User: The target is a DUF2383 domain-containing protein from Sphingobacteriaceae: MNAHQEAEFLFLRKWCVAVIDAIYSHNTTHTELINLRKQAFEEETKAKYLEQATPGTYLKGLRQAYNEINAIALNAPDQLLKELNNTLFTEFGKDLSTCSSDMSSGVEQIINRGKIINDEEFGLIEQKVSDISQIDANSSKIQTLNKLLATYYLLNRE

The starting binder is a nanobody: QVQLVESGGGLVQAGGSLRLSCAASGYTSSIQEMGWYRQAPGKERELVAGISLFFGLTYYADSVKGRFTISRDNAKNTVYLQMNSLKPEDTAVYYCAASLGWFSLEFYWGQGTQVTVSS

Where do they meet?

Model: On a mostly helical surface. The binder's CDR3 lies around target Arg37, reaching from Ala65 to Gln134. CDR2 covers target Leu36, Ala40 and Gly61, while Glu33 of CDR1 forms a salt bridge with target Arg37. Every structure and binding outcome here is computed, not measured. Numbering is sequential along each chain, not by an antibody scheme.

User: Call the best design so far the parent sequence. What is the expected binding outcome of L57P+F107L?

Model: Probably diminished binding, so the parent stays. Binder Leu57 in CDR2 rests on target Ala40 and Thr45, and Phe107 in CDR3 on target Leu33. The new design cannot be placed reliably, and neither substitution can be blamed individually.

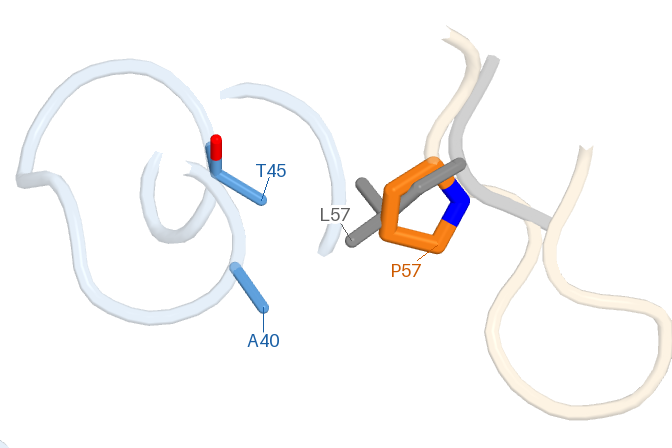
L57P overlaid on the parent's pose near target Ala40 and Thr45, with the old side chain gray, the new one orange and target residues blue. Each close-up shows one of several predicted models, with close polar atoms joined by dashes; the description keeps to bonds found in a majority of the models.

User: Is E33Y+F103N favourable or unfavourable for binding?

Model: Unfavourable, by prediction. Binder Tyr33 trades the salt bridge for contact with target Leu36. In CDR3, Asn103 keeps target Ile69 and hydrogen-bonds to the Ala65 backbone, but loses the phenylalanine's contacts with Ile20 and Phe41. Losing either the charge pair or the nonpolar packing could be responsible.

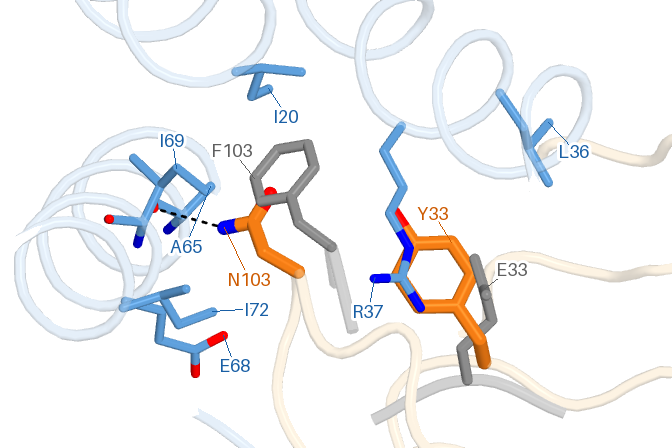
E33Y and F103N among target Ile20, Leu36, Arg37, Ala65 and Ile69.

User: Does L57P+W102Y give the target a stronger partner than the parent sequence?

Model: Yes, a stronger predicted partner, and both substitutions carry forward. Binder Pro57 keeps the contacts with target Ala40 and Thr45, so proline can fit here. In CDR3, Tyr102 retains the tryptophan's backbone hydrogen bonds to target Arg37 and Glu68. It leaves Ala65 but lies against Arg37 and hydrogen-bonds to its backbone. That may help, though the two substitutions' effects are not separated.

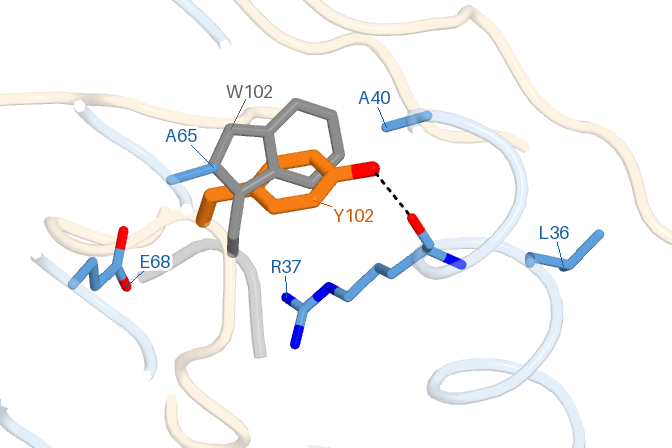
W102Y beside target Arg37, Ala40, Ala65 and Glu68.

User: Report the expected outcome of P57S+S104D relative to the parent sequence.

Model: Likely impaired. Binder Ser57 loses target Ala40 and only grazes Thr45. In CDR3, Asp104 gains hydrogen bonds to target Ser130 and Gln134 but sits near the similarly charged Asp131. Repulsion and reduced packing may outweigh the new bonds.

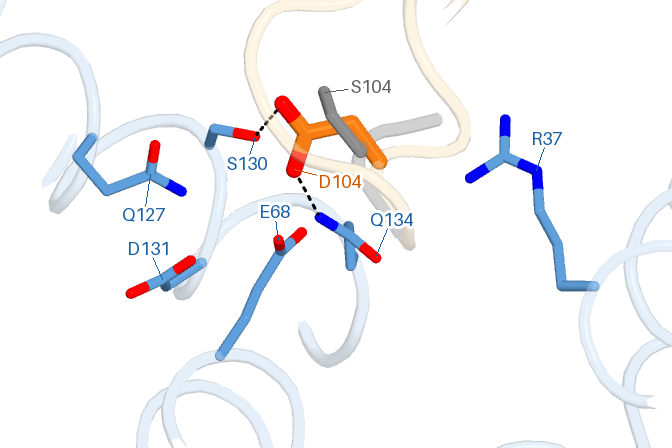
S104D near target Arg37, Ser130, Asp131 and Gln134.

User: True or false: the L105D design binds less tightly than the parent sequence.

Model: True, it is predicted to bind far less tightly. Leu105 in CDR3 nestles against target Tyr24, His30 and Gln134, whereas the aspartate design has no dependable pose. A short, charged side chain is probably a poor match for those rings.

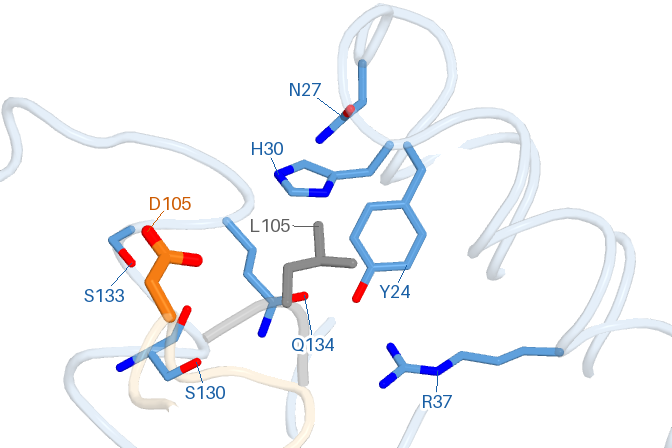
L105D overlaid on the parent's pose near target Tyr24, His30 and Gln134.

User: What is the expected binding outcome of E106D?

Model: Probably improved binding, making this the new parent. Glu106 in CDR3 hydrogen-bonds to target Ser133, while Asp106 bonds to Ser130 instead. The charge is unchanged, so the shorter, less flexible side chain may simply meet this helix more comfortably.

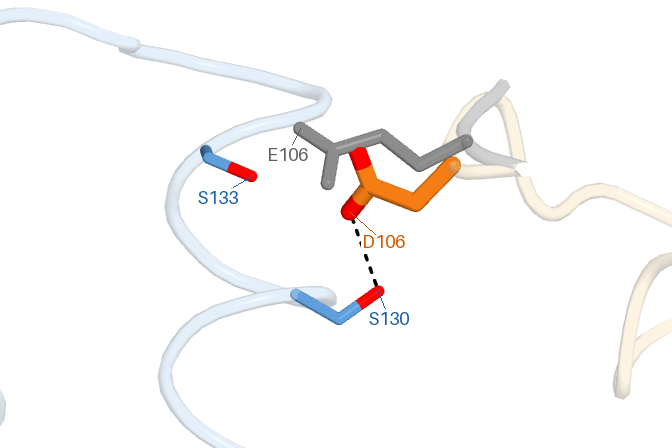
E106D beside target Ser130 and Ser133.

User: Is Y59Q+F103K favourable or unfavourable?

Model: Strongly unfavourable in the prediction. In the parent, Tyr59 of CDR2 covers target Leu33 and Leu36, and binder Phe103 sits among target Ile20, Phe41, Ala65 and Ile69. No trustworthy pose emerges with both rings gone. Burying lysine's charge is plausibly costly, though Gln59 may contribute.

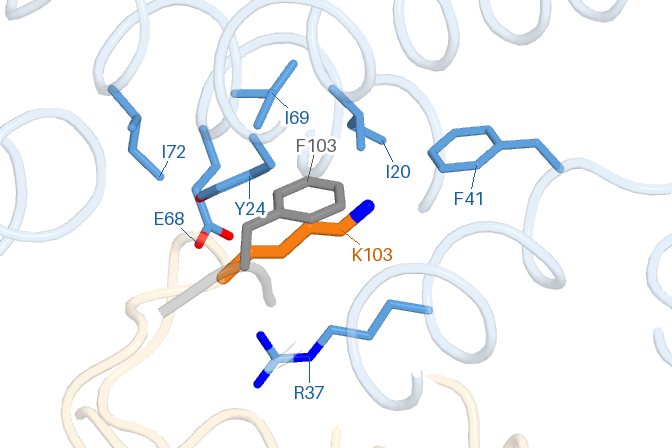
F103K overlaid on the parent's pose among target Ile20, Phe41, Glu68 and Ile69.

User: Does S52L+F107L give the target a stronger partner?

Model: Yes, it is modelled as stronger, and both substitutions join the parent sequence. Ser52 in CDR2 has no consistent contact, whereas Leu52 reaches target Leu36, Arg37 and Ala40. Binder Leu107 keeps the contact with target Leu33, and binder Phe54 picks up target Tyr49 and Thr57. Filling unused space with Leu52 is a plausible explanation, but no design isolates it.

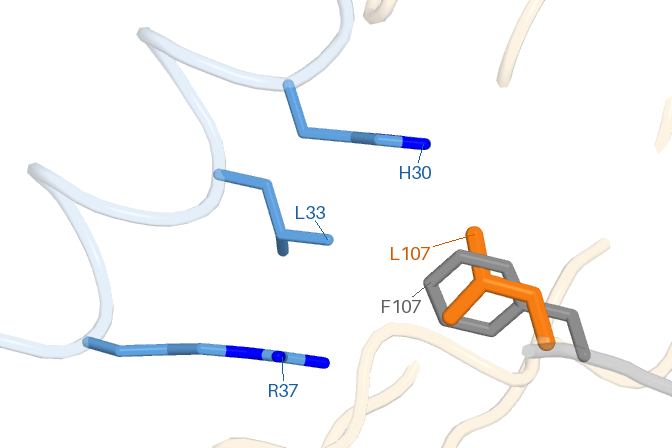
F107L near target His30, Leu33 and Arg37.

User: Report the expected outcome of S30G.

Model: Likely much impaired relative to the parent. Neither serine nor glycine at this CDR1 position touches the target consistently. Binder Phe54 loses target Thr57, but the contacts do not explain so large a drop.

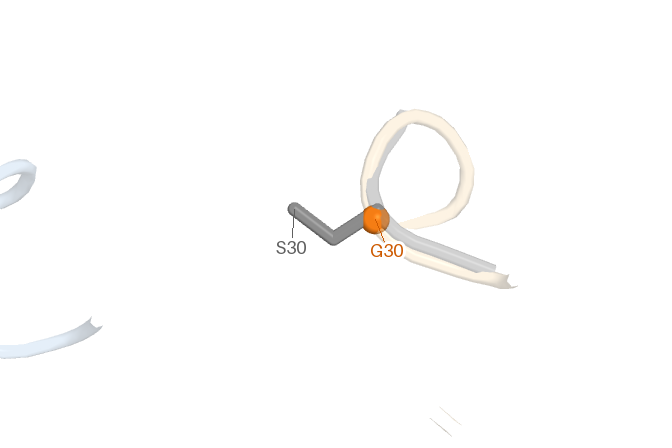
S30G with the old binder overlaid on the new pose, and no target residue close enough to draw.

User: True or false: the G50T design binds less tightly than the parent sequence.

Model: True, the expected binding is much weaker. Gly50 in CDR2 just brushes target Leu36, and the threonine design has no reliable placement. There may be too little room for a branched side chain.

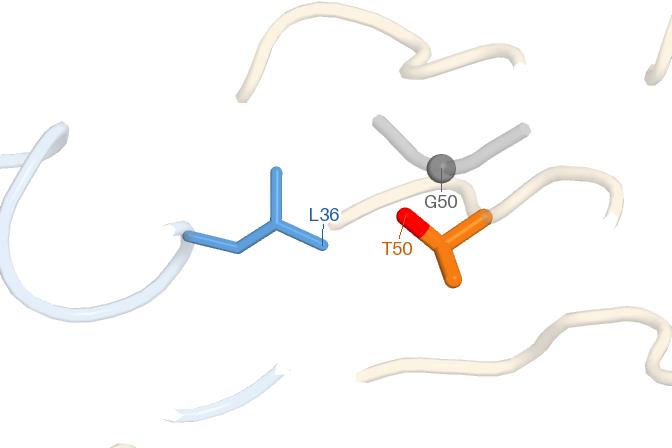
G50T beside target Leu36.

User: What is the expected binding outcome of L105E?

Model: Probably greatly diminished binding. Binder Leu105 lies against target Tyr24 and His30, with its backbone hydrogen-bonded to Gln134. With glutamate the pose is uncertain, suggesting that extra length over aspartate does not make a negative charge acceptable.

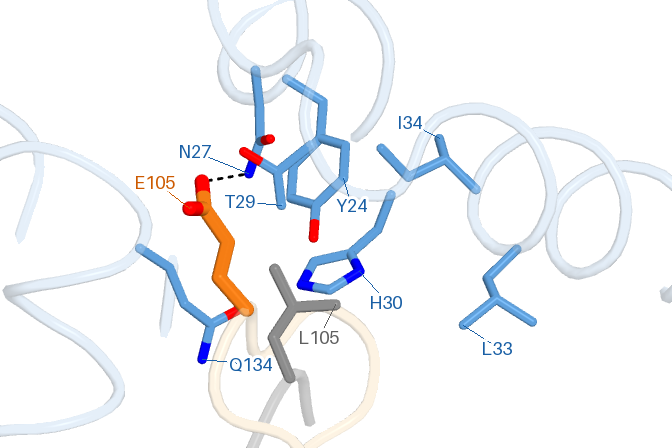
L105E near target Tyr24, His30 and Gln134.

User: Is Y59L+F103Q favourable or unfavourable?

Model: It is predicted to be very unfavourable. The substitutions remove binder Tyr59 from target Glu32 and Leu36, and binder Phe103 from its nonpolar pocket, leaving no convincing pose. Even an uncharged polar group may suit that pocket badly, although the two effects cannot be separated.

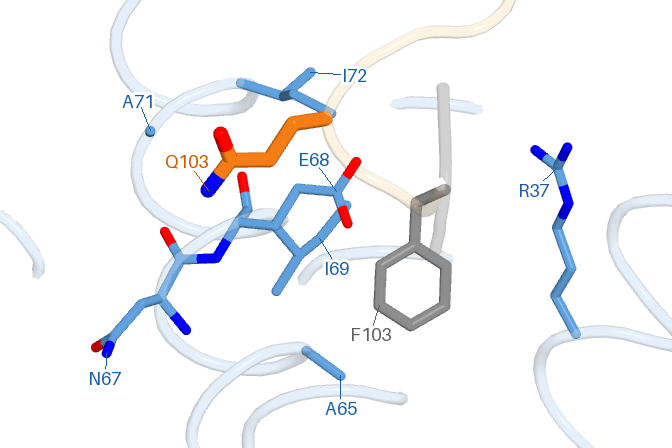
F103Q overlaid on the parent's pose near target Arg37, Ala65, Glu68 and Ile69.

User: Does F54L+F103L give the target a stronger partner?

Model: No, a far weaker one by prediction. Binder Leu103 keeps most pocket contacts, but Leu54 in CDR2 loses the phenylalanine's hold on target Tyr49, Thr57 and Gly61. Neighbouring binder Phe55 also leaves target Ala40, Tyr58 and Leu62. This suggests a loosened CDR2, without clearing Leu103.

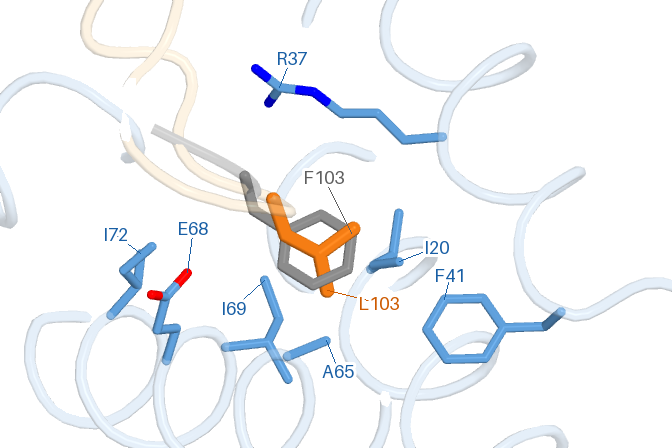
F103L among target Ile20, Arg37, Phe41 and Ile69.

User: Report the expected outcome of L105Q.

Model: Likely severely impaired. Without the leucine against target Tyr24, His30 and Gln134, the binder again has no well-defined placement. Glutamine is neutral, so the problem shared with the acids is probably lost hydrophobic packing, beyond any effect of charge.

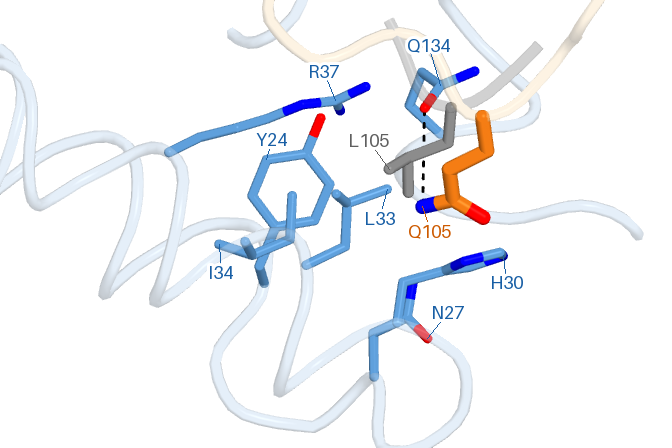
L105Q near target Tyr24, His30 and Gln134.

User: True or false: the S30G+E33D design binds less tightly than the parent sequence.

Model: False; it is predicted to bind more tightly, and both substitutions are kept. Binder Asp33 preserves the salt bridge to target Arg37 while dropping glutamate's contact with target Leu33. Binder Gly30 still makes no lasting contact. Since S30G alone fares badly on the same parent, the gain appears to depend on Asp33, perhaps because a shorter acid holds the bridge more neatly.

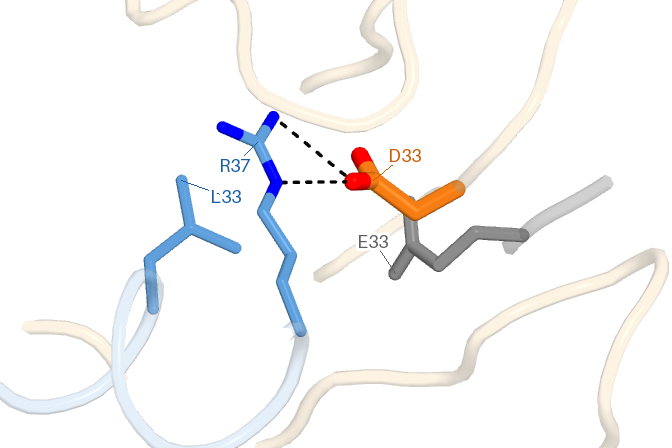
E33D beside target Leu33 and Arg37.

User: What is the expected binding outcome of F55L+L107M?

Model: Probably much diminished binding. Phe55 in CDR2 spans target Ala40, Tyr58, Gly61 and Leu62, whereas Leu55 has no stable contact. Binder Met107 only skims target Leu33, where leucine sits closely. Lost packing at either position could contribute.

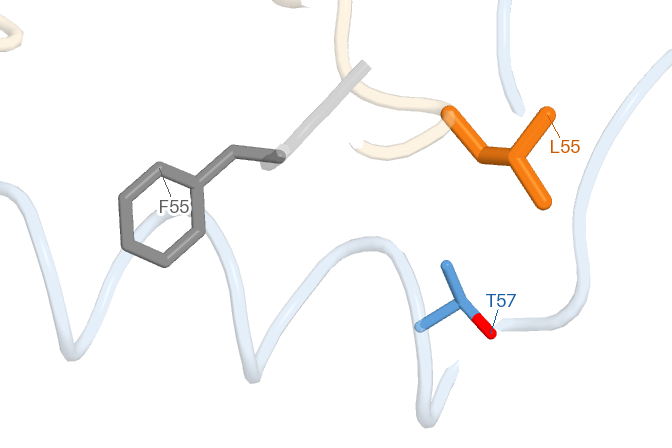
F55L near target Thr57, with the old binder overlaid on the new pose.

User: Is G101K favourable or unfavourable?

Model: Neither; the prediction looks neutral, so the parent stays. Gly101 in CDR3 lightly touches target Arg37 and Glu68, and lysine adds only a glancing contact with Gln127. Binder Asp106 gains a hydrogen bond to target Gln127 while binder Phe103 loses target Ala65, changes that may cancel.

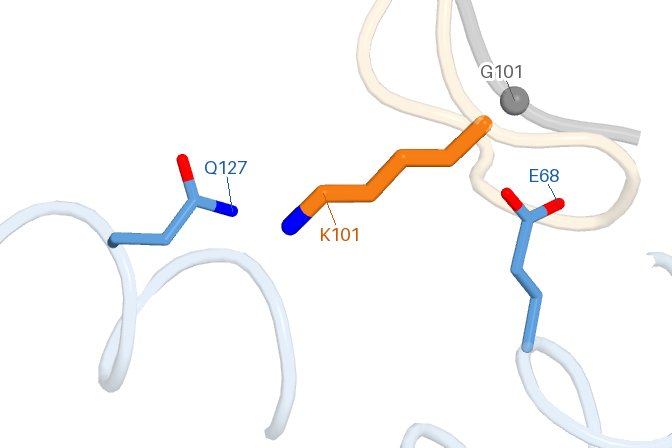
G101K near target Glu68 and Gln127.

User: Which design is best overall?

Model: The one carrying S30G+E33D+S52L+L57P+W102Y+E106D+F107L. It has a confidently modelled interface and is predicted to bind far better than the start.

Its sequence is: QVQLVESGGGLVQAGGSLRLSCAASGYTSGIQDMGWYRQAPGKERELVAGILLFFGPTYYADSVKGRFTISRDNAKNTVYLQMNSLKPEDTAVYYCAASLGYFSLDLYWGQGTQVTVSS

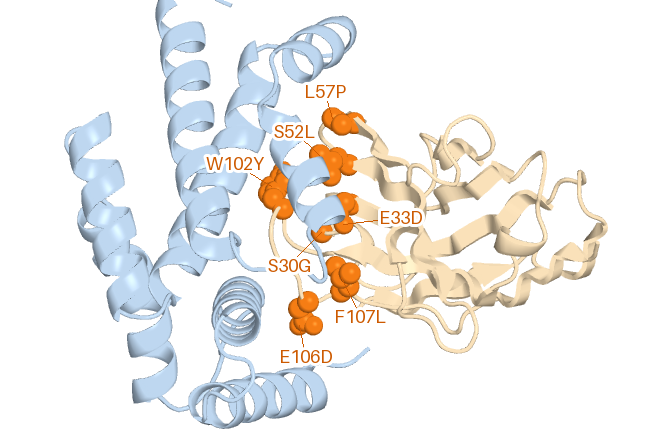
The final complex, with the target pale blue, the binder pale orange and side chains that differ from the start as orange spheres.

User: What does this target want from a binder?

Model: The predictions favour a polar network around target Arg37, flanked by hydrophobic packing. Binder Asp33 supplies the salt bridge, while Ser99 and the backbone of binder residues 102 to 104 supply hydrogen bonds.

In CDR3, they favour Phe103 in the pocket of target Ile20, Phe41 and Ile69, Leu105 against target Tyr24 and His30, and a short acid at binder position 106. In CDR2, they favour aromatic Phe54 and Phe55 around target Gly61, and Tyr59 over target Leu36. Binder Leu52, Pro57, Tyr102 and Leu107 complete the surface. Support for these four and for the other aromatics comes only from paired substitutions.

They argue against acidic or polar replacements for binder Leu105, against threonine at Gly50 and, less directly, against polar groups at 103, smaller side chains at 54 and 55, and an acid at 104 near target Asp131. Context also matters: L57P, F107L and S30G each appear in both a losing design and a winning one.